# Sequence variants of a three-helix minibinder against an antibiotic biosynthesis monooxygenase

The target was an antibiotic biosynthesis monooxygenase from Actinomycetota, possibly one domain of a longer protein.

Target sequence: MDPLYLVAVIKPKAEGAATVREFLDSMIAATRDEDGCEMYDLVVGDDDPSTWLMIEKWSSREHWDAHMVTPHVAKGNEALAGLLREPTELRFYSAK

Starting binder sequence: SALEELEEALRGMNEAELRRALAEVVRERKAAGPLSEEEREFWKEVLKIFRRAFIEADRREANQ

The two are predicted to dock like this:
């Protein structure tokens, strides 16, 4: 129904960052082809380059739910589990 | 049940077929409008069925 906005906070270990970036690049390409994906952009904090954000917008919560069950997300999450300083945090937002 | 019928219908589908089926289910779910709590719980079960189907399809492809 309503658009879903969220930020995924990704904190790669220094020694894993290149590998994390490679997996994220593959996930980004697959995700942008998904029905309902309106924005899926990887950005970095200028003041903290060790923290990356995936800025996401989906046509609906249901589109994002479908995204979360896809193989490219599942494979990505498994591959990244040992390469992050913390589990990926999801922060959800509503448009004003 | 509707959930058992869905899981049986997805059995054997490859990834491309599953992606199309999932997109159709999402479209239908969105067109039906706001969810009651019972409908949201049903939706979660639908998603679990798709997750299992994707895993099975990936396993079959890896074994070919």
């Amino acid at each position: 129904m309503d658009p879903l906005y969220l930020v995924a906070v990704i904190k790669p270990k220094a020694e894993g960052a290149a590998t994390v970036r490679e997996f994220l690049d593959s996930m980004i390409a697959a995700t942008r082809d998904e029905d309902g994906c309106e924005m899926y952009d990887l950005v970095v904090g200028d003041d903290d380059p060790s923290t990356w954000l995936m800025i996401e917008k989906w046509s609906s919560r249901e589109h994002w739910d479908a995204h979360m069950v896809t193989p490219h997300v599942a494979k990505g999450n498994e591959a990244l589990a040992g390469l992050l300083r913390e589990p990926t945090e999801l922060r959800f937002y509503s448009a004003k | 049940s509707a959930l058992e019928e869905l899981e049986e219908a997805l059995r054997g589908m490859n990834e491309a077929e599953l992606r199309r089926a999932l997109a159709e289910v999402v479209r239908e779910r969105k067109a039906a409008g706001p969810l009651s709590e019972e409908e949201r719980e049903f939706w979660k079960e639908v998603l679990k069925i798709f997750r299992r189907a994707f895993i099975e399809a990936d396993r079959r492809e890896a074994n070919q």

No binding was measured; the structures and the effects described here are all output of a structure prediction model.

1. The first variant carried A31S and L47F, compared with the starting design as the baseline. Binder A31, on helix 2, had no lasting contact with the target, while L47, on helix 3, lay against target D65. When A31S and L47F were introduced together, predicted binding to the target declined sharply, and the baseline was kept. The model could not place this variant with confidence, so its contacts cannot be read. The bulkier aromatic ring at 47 may have fitted poorly, but the two edits were not separated.

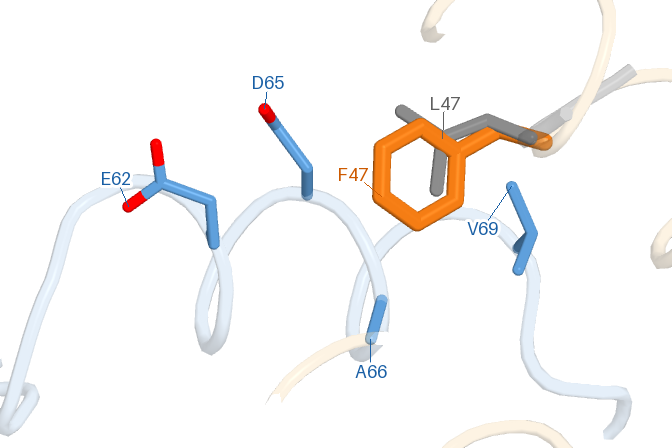
Close-up of L47F, with the old side chain in gray, the new one in orange and target residues E62, D65, A66 and V69 in blue. Dashes in these pictures mark polar contacts in a single prediction; only those that persist from model to model count as bonds in the text.

2. The next variant carried D58E. Binder D58, on helix 3, formed a salt bridge with target K75. Predicted affinity of the binder for the target following D58E, with the baseline as reference, was maintained, and the baseline was left unchanged. E58 kept the salt bridge with K75, and binder K30 gained a contact with target S60. Both side chains carry a negative charge, which is probably why the longer one served equally well.

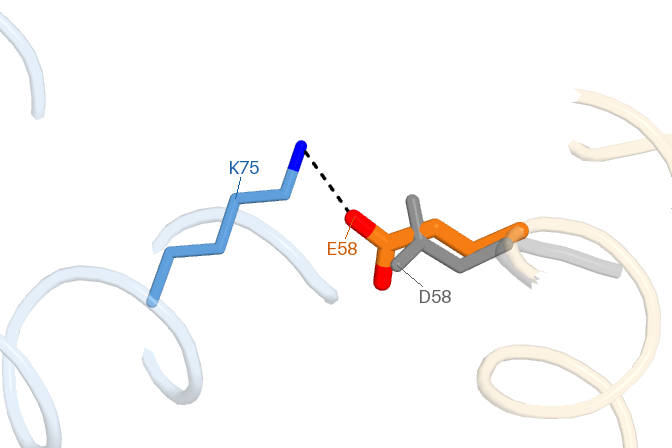
Close-up of D58E beside target residue K75.

3. This variant combined R29P and R51H. Binder R29, on helix 2, packed against target E62, and R51, on helix 3, packed against target V69. In the R29P, R51H variant, predicted recognition of the target was far poorer than in the baseline, which therefore stood. No reliable placement on the target emerged, leaving no new contacts to compare. Proline tends to disrupt a helix, so R29P may have disturbed helix 2, although a contribution from R51H cannot be excluded.

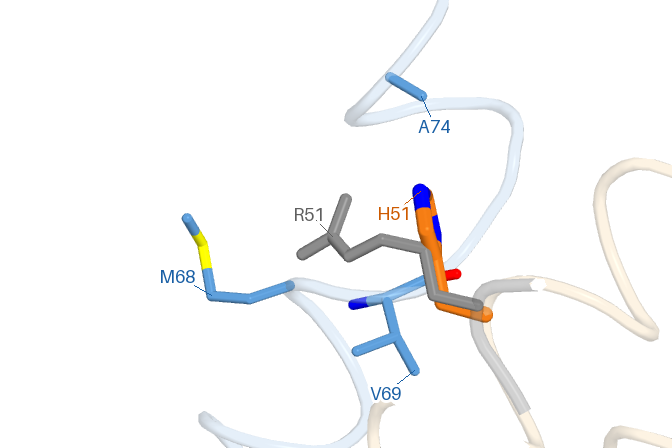
Close-up of R51H with target residues M68, V69 and A74.

4. Here the only edit was W43M. Binder W43, on helix 3, packed against target E62 and D65 and also hydrogen-bonded to D65. For the binder carrying W43M, the association with the target was predicted to be disfavored relative to the baseline, and the edit was not carried forward. M43 made no lasting contact with the target. Nearby, binder L35 gained a contact with E62 while R29 lost its own. Methionine has neither an aromatic ring nor a side-chain group suited to hydrogen-bonding D65, which likely explains the loss.

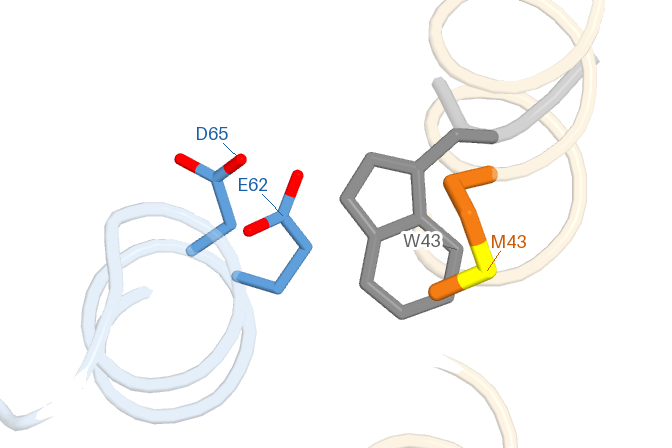
Close-up of W43M with target residues E62 and D65.

5. The next variant carried A23R. Binder A23, on helix 2, had no lasting contact with the target. Per the model, A23R probably boosted affinity for the target, and it was carried into a new baseline. R23 reached target D35, a residue that A23 had not touched. The likely reason is attraction between a positively charged side chain and a negatively charged one.

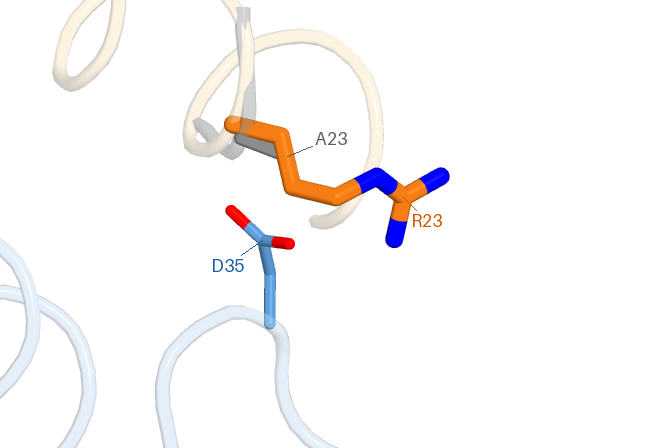
Close-up of A23R with target residue D35.

6. Two edits, R19T and W43E, were made on the new baseline. Binder R19, on helix 2, hydrogen-bonded to target H72, and W43 packed against E62 and D65, with a hydrogen bond to D65. When R19T and W43E were introduced into the baseline, predicted binding to the target fell steeply, and neither edit was kept. The model gave no trustworthy arrangement of the two chains. A glutamate at 43 would face two acidic target residues, so repulsion is a plausible cause, but the loss of R19 may also have contributed.

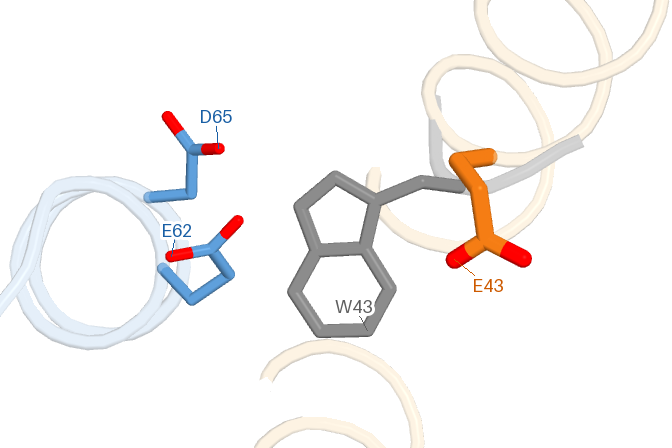
Close-up of W43E with target residues E62 and D65.

7. This variant combined F50V and R51K, neighbors on helix 3. Binder F50 made only slight contact with target V69, whereas R51 packed against it. Predicted affinity of the binder for the target following F50V and R51K, with the baseline as reference, increased, and both edits entered the baseline. V50 still met V69 only lightly, and K51 kept the packing of R51. Binder L22 gained a contact with V69 while F54 lost one. The smaller valine may have allowed this rearrangement, though the benefit cannot be assigned to either edit alone.

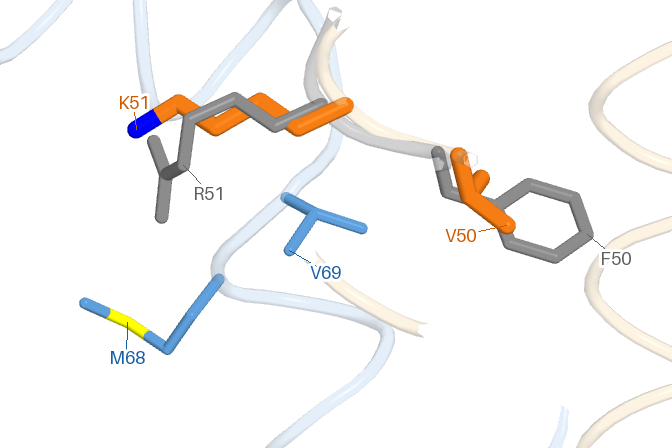
Close-up of R51K and F50V with target residues M68 and V69.

8. The edits here were R29E and D58P. Binder R29 packed against target E62, and D58 held the salt bridge with K75. In the R29E, D58P variant, predicted recognition of the target was much poorer than in the baseline, which was retained. The binder's position on the target was too uncertain for contacts to be assigned. R29E would set a negative charge against E62, and D58P would remove the partner of K75; either could have contributed.

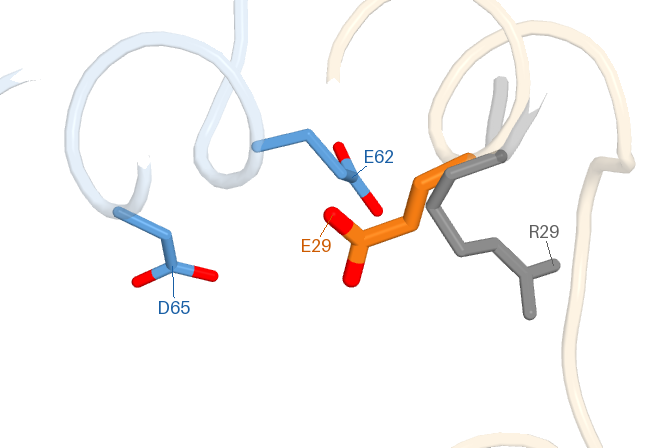
Close-up of R29E, laid onto the earlier design's pose, with target residues E62 and D65.

9. This variant carried E5A and K30L. Binder E5, on helix 1, had no lasting contact with the target, and K30, on helix 2, packed against target M1, E62 and H63. For the binder carrying E5A and K30L, the association with the target was predicted to be favored over the baseline, and both edits were carried forward. A5 likewise made no lasting contact. L30 stayed against M1 and E62 but no longer met H63. Leucine is a good match for the nonpolar M1, a possible reason for the gain, though E5A was not tested separately.

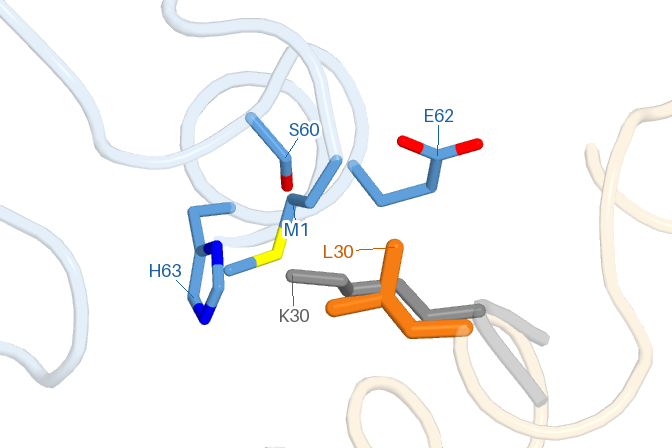
Close-up of K30L with target residues M1, S60, E62 and H63.

10. The edits K51I and D58L were made together on helix 3. Binder K51 packed against target V69, and D58 formed the salt bridge with K75. Per the model, K51I and D58L together probably lowered affinity for the target by a wide margin, and the baseline did not change. The predicted complex was too uncertain to show what either new side chain touched. Leucine cannot form a salt bridge with K75, which may account for part of the loss, but the effect of K51I was not isolated.

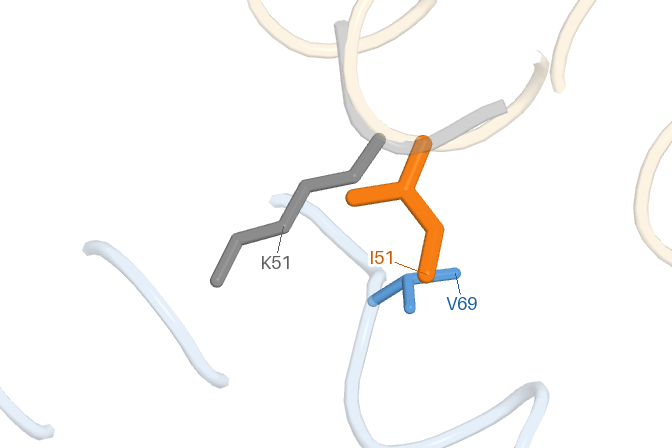
Close-up of K51I, laid onto the earlier design's pose, with target residue V69.

11. This variant combined L35R and F54L. Binder L35, in a loop, only grazed target E62, while F54, on helix 3, packed against target P71. When L35R and F54L were introduced into the baseline, predicted binding to the target declined severely, and both were dropped. No dependable binding arrangement was obtained. Leucine is nonpolar but smaller than phenylalanine and lacks its ring, so contact with P71 may have weakened; L35R remains an equally open explanation.

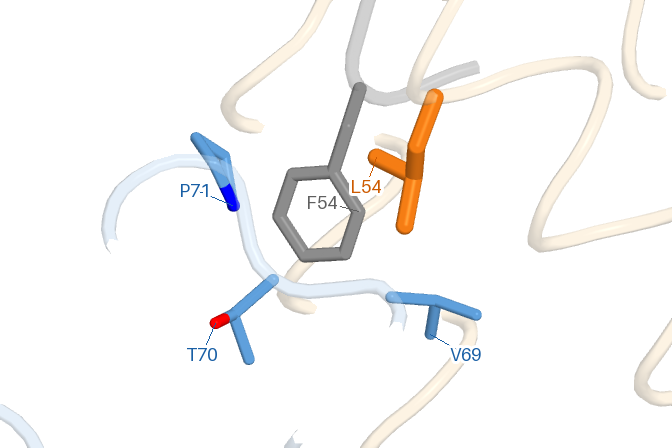
Close-up of F54L with target residues V69, T70 and P71.

12. Position 54 was then edited alone, as F54E. The baseline residue, binder F54, packed against target P71. Predicted affinity of the binder for the target following F54E, with the baseline as reference, decreased greatly, and F54 was retained. The model lost confidence in how the two proteins met, so contacts for E54 could not be described. Replacing a nonpolar aromatic side chain with a charged one beside a proline is the probable cause, and here no second edit clouds the result.

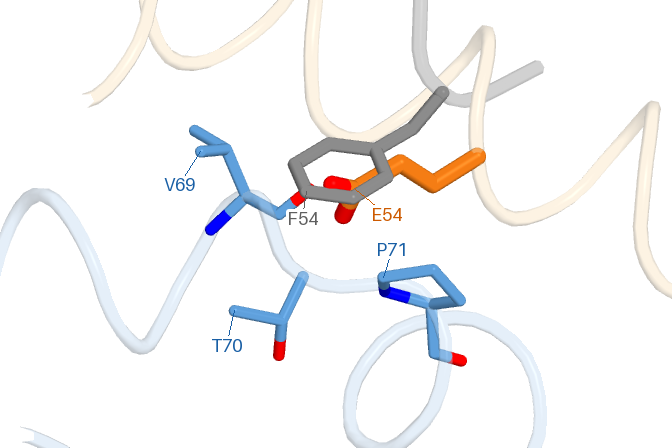
Close-up of F54E, laid onto the earlier design's pose, with target residues V69, T70 and P71.

13. The edits in this variant were R19I and L35A. Binder R19 hydrogen-bonded to target H72, and L35 made slight contact with target E62. In the R19I, L35A variant, predicted recognition of the target was far poorer than in the baseline, which remained in place. The placement of the binder was again unreliable. The side chain of isoleucine cannot hydrogen-bond to H72, which may have mattered, but L35A was changed at the same time.

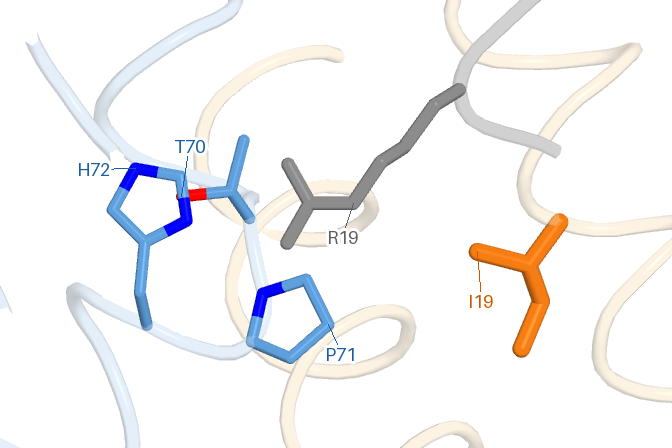
Close-up of R19I, laid onto the earlier design's pose, with target residues T70, P71 and H72.

14. This variant carried L22Y and L30F, both on helix 2. Binder L22 packed against target A66 and V69, and L30 against M1 and E62. For the binder carrying L22Y and L30F, the association with the target was predicted to be strongly disfavored relative to the baseline, and neither edit was adopted. The model offered no firm contacts for either new residue. Both edits swapped leucine for a larger aromatic side chain, so crowding is a reasonable suspicion, with no way to say at which position.

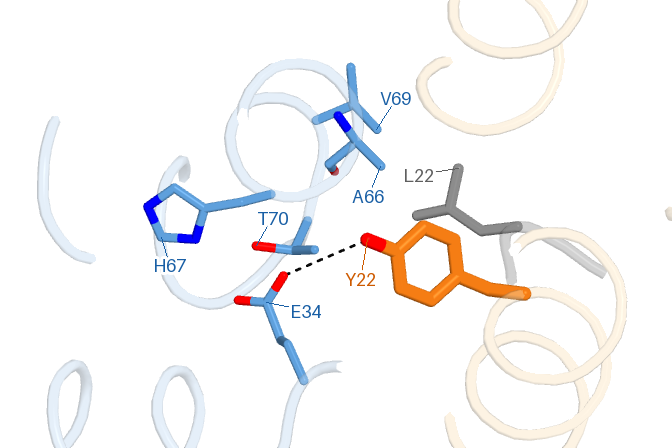
Close-up of L22Y with target residues E34, A66, H67, V69 and T70.

15. Two helix 3 edits, W43G and K51Y, were combined. Binder W43 packed against target E62 and D65 and hydrogen-bonded to D65, while K51 packed against V69. Per the model, W43G and K51Y together probably lowered affinity for the target substantially, and the baseline was kept. The complex could not be modelled with confidence. Glycine has no side chain to replace the contacts of W43, a likely contributor, although K51Y may have added to the loss.

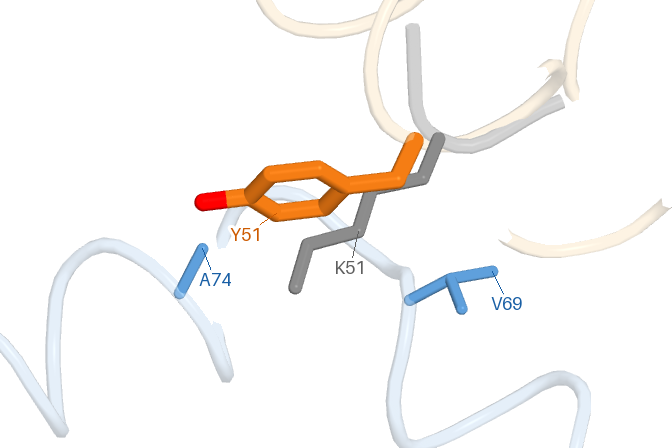
Close-up of K51Y with target residues V69 and A74.

16. The edits R23H and L30M were made on helix 2. Binder R23 packed against target D35, and L30 packed against M1 and E62. When R23H and L30M were introduced into the baseline, predicted binding to the target dropped markedly, and both were rejected. Yet H23 still met D35, and M30 kept M1 and E62 while adding S60. These contacts do not explain so large a loss, and the edits were not separated.

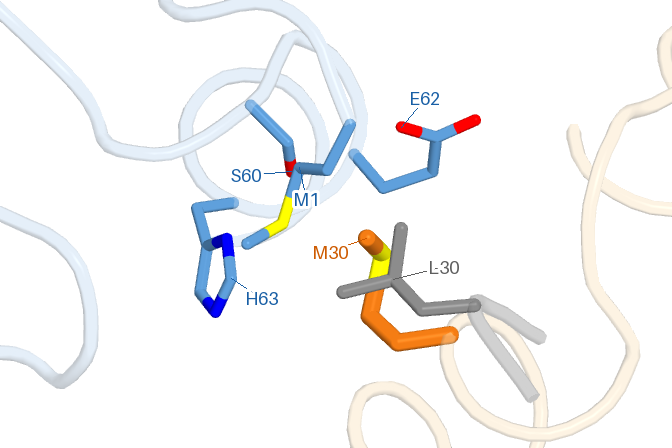
Close-up of L30M with target residues M1, S60, E62 and H63.

17. This variant combined R23Y and L35I. Binder R23 packed against target D35, and L35 lightly touched target E62. Predicted affinity of the binder for the target following R23Y and L35I, with the baseline as reference, decreased heavily, and the baseline stood. No credible pose was available from which to read new contacts. Tyrosine lacks the positive charge of arginine, which may have weakened the pairing with D35, but L35I could also have played a part.

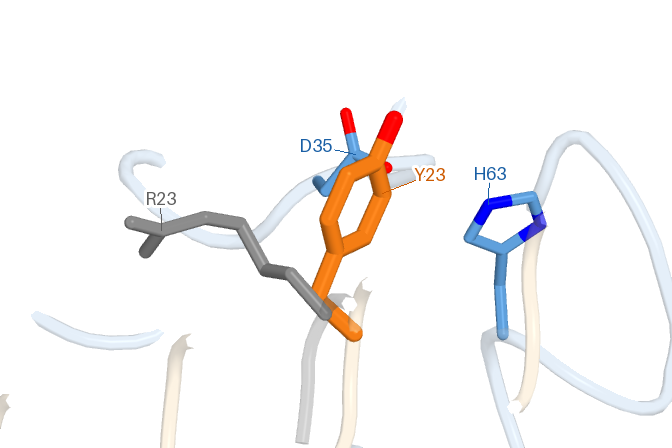
Close-up of R23Y, laid onto the earlier design's pose, with target residues D35 and H63.

The overall best design was the baseline carrying E5A, A23R, K30L, F50V and R51K. Its predicted affinity was far better than that of the starting design, and its interface was modelled with confidence.

Final binder sequence: SALEALEEALRGMNEAELRRALREVVRERLAAGPLSEEEREFWKEVLKIVKRAFIEADRREANQ

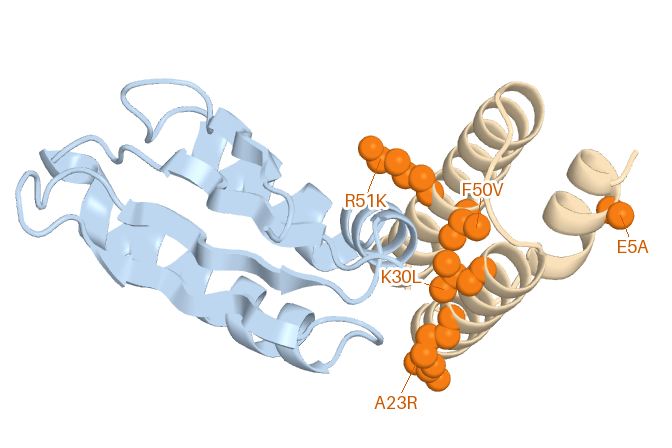
The whole final complex, with the target in pale blue, the binder in pale orange and the side chains that differ from the starting design as orange spheres.

**What this target wants from a binder**

The predictions favor a binder that lays helices 2 and 3 across the target's 62–75 stretch, with further contacts at M1 and D35. The best-supported lessons come from edits made alone. Position 43 favors tryptophan, which both packs and hydrogen-bonds near E62 and D65; methionine was predicted to be worse, and glutamate and glycine also fared badly, though in combinations. Position 54 favors phenylalanine against P71, and a negative charge there should be avoided. Position 58 needs an acidic side chain to pair with K75, with aspartate and glutamate predicted to be equivalent. Position 23 favors arginine near D35.

Other lessons are more tentative. Leucine at 30 and lysine at 51, with valine at 50, appeared in improved variants, but always alongside another edit. Leucine at 22, against A66 and V69, and arginine at 19, bonded to H72, are best kept, since every variant that changed them was predicted to be much worse. The same caution applies to arginine at 29, leucine at 35 and leucine at 47, although none of these was tested alone. E15, against P71, and V26, against E62 and H63, were never changed, so their importance is only suggested by their contacts.

In general, the predictions favor positive or hydrogen-bonding side chains near the target's acidic residues, an acidic one at K75, and nonpolar ones around A66, V69 and P71. They advise against placing negative charge beside E62 and D65, and against proline within the binding helices. Retained contacts alone are not sufficient evidence of a good design, as the variant with R23H and L30M showed.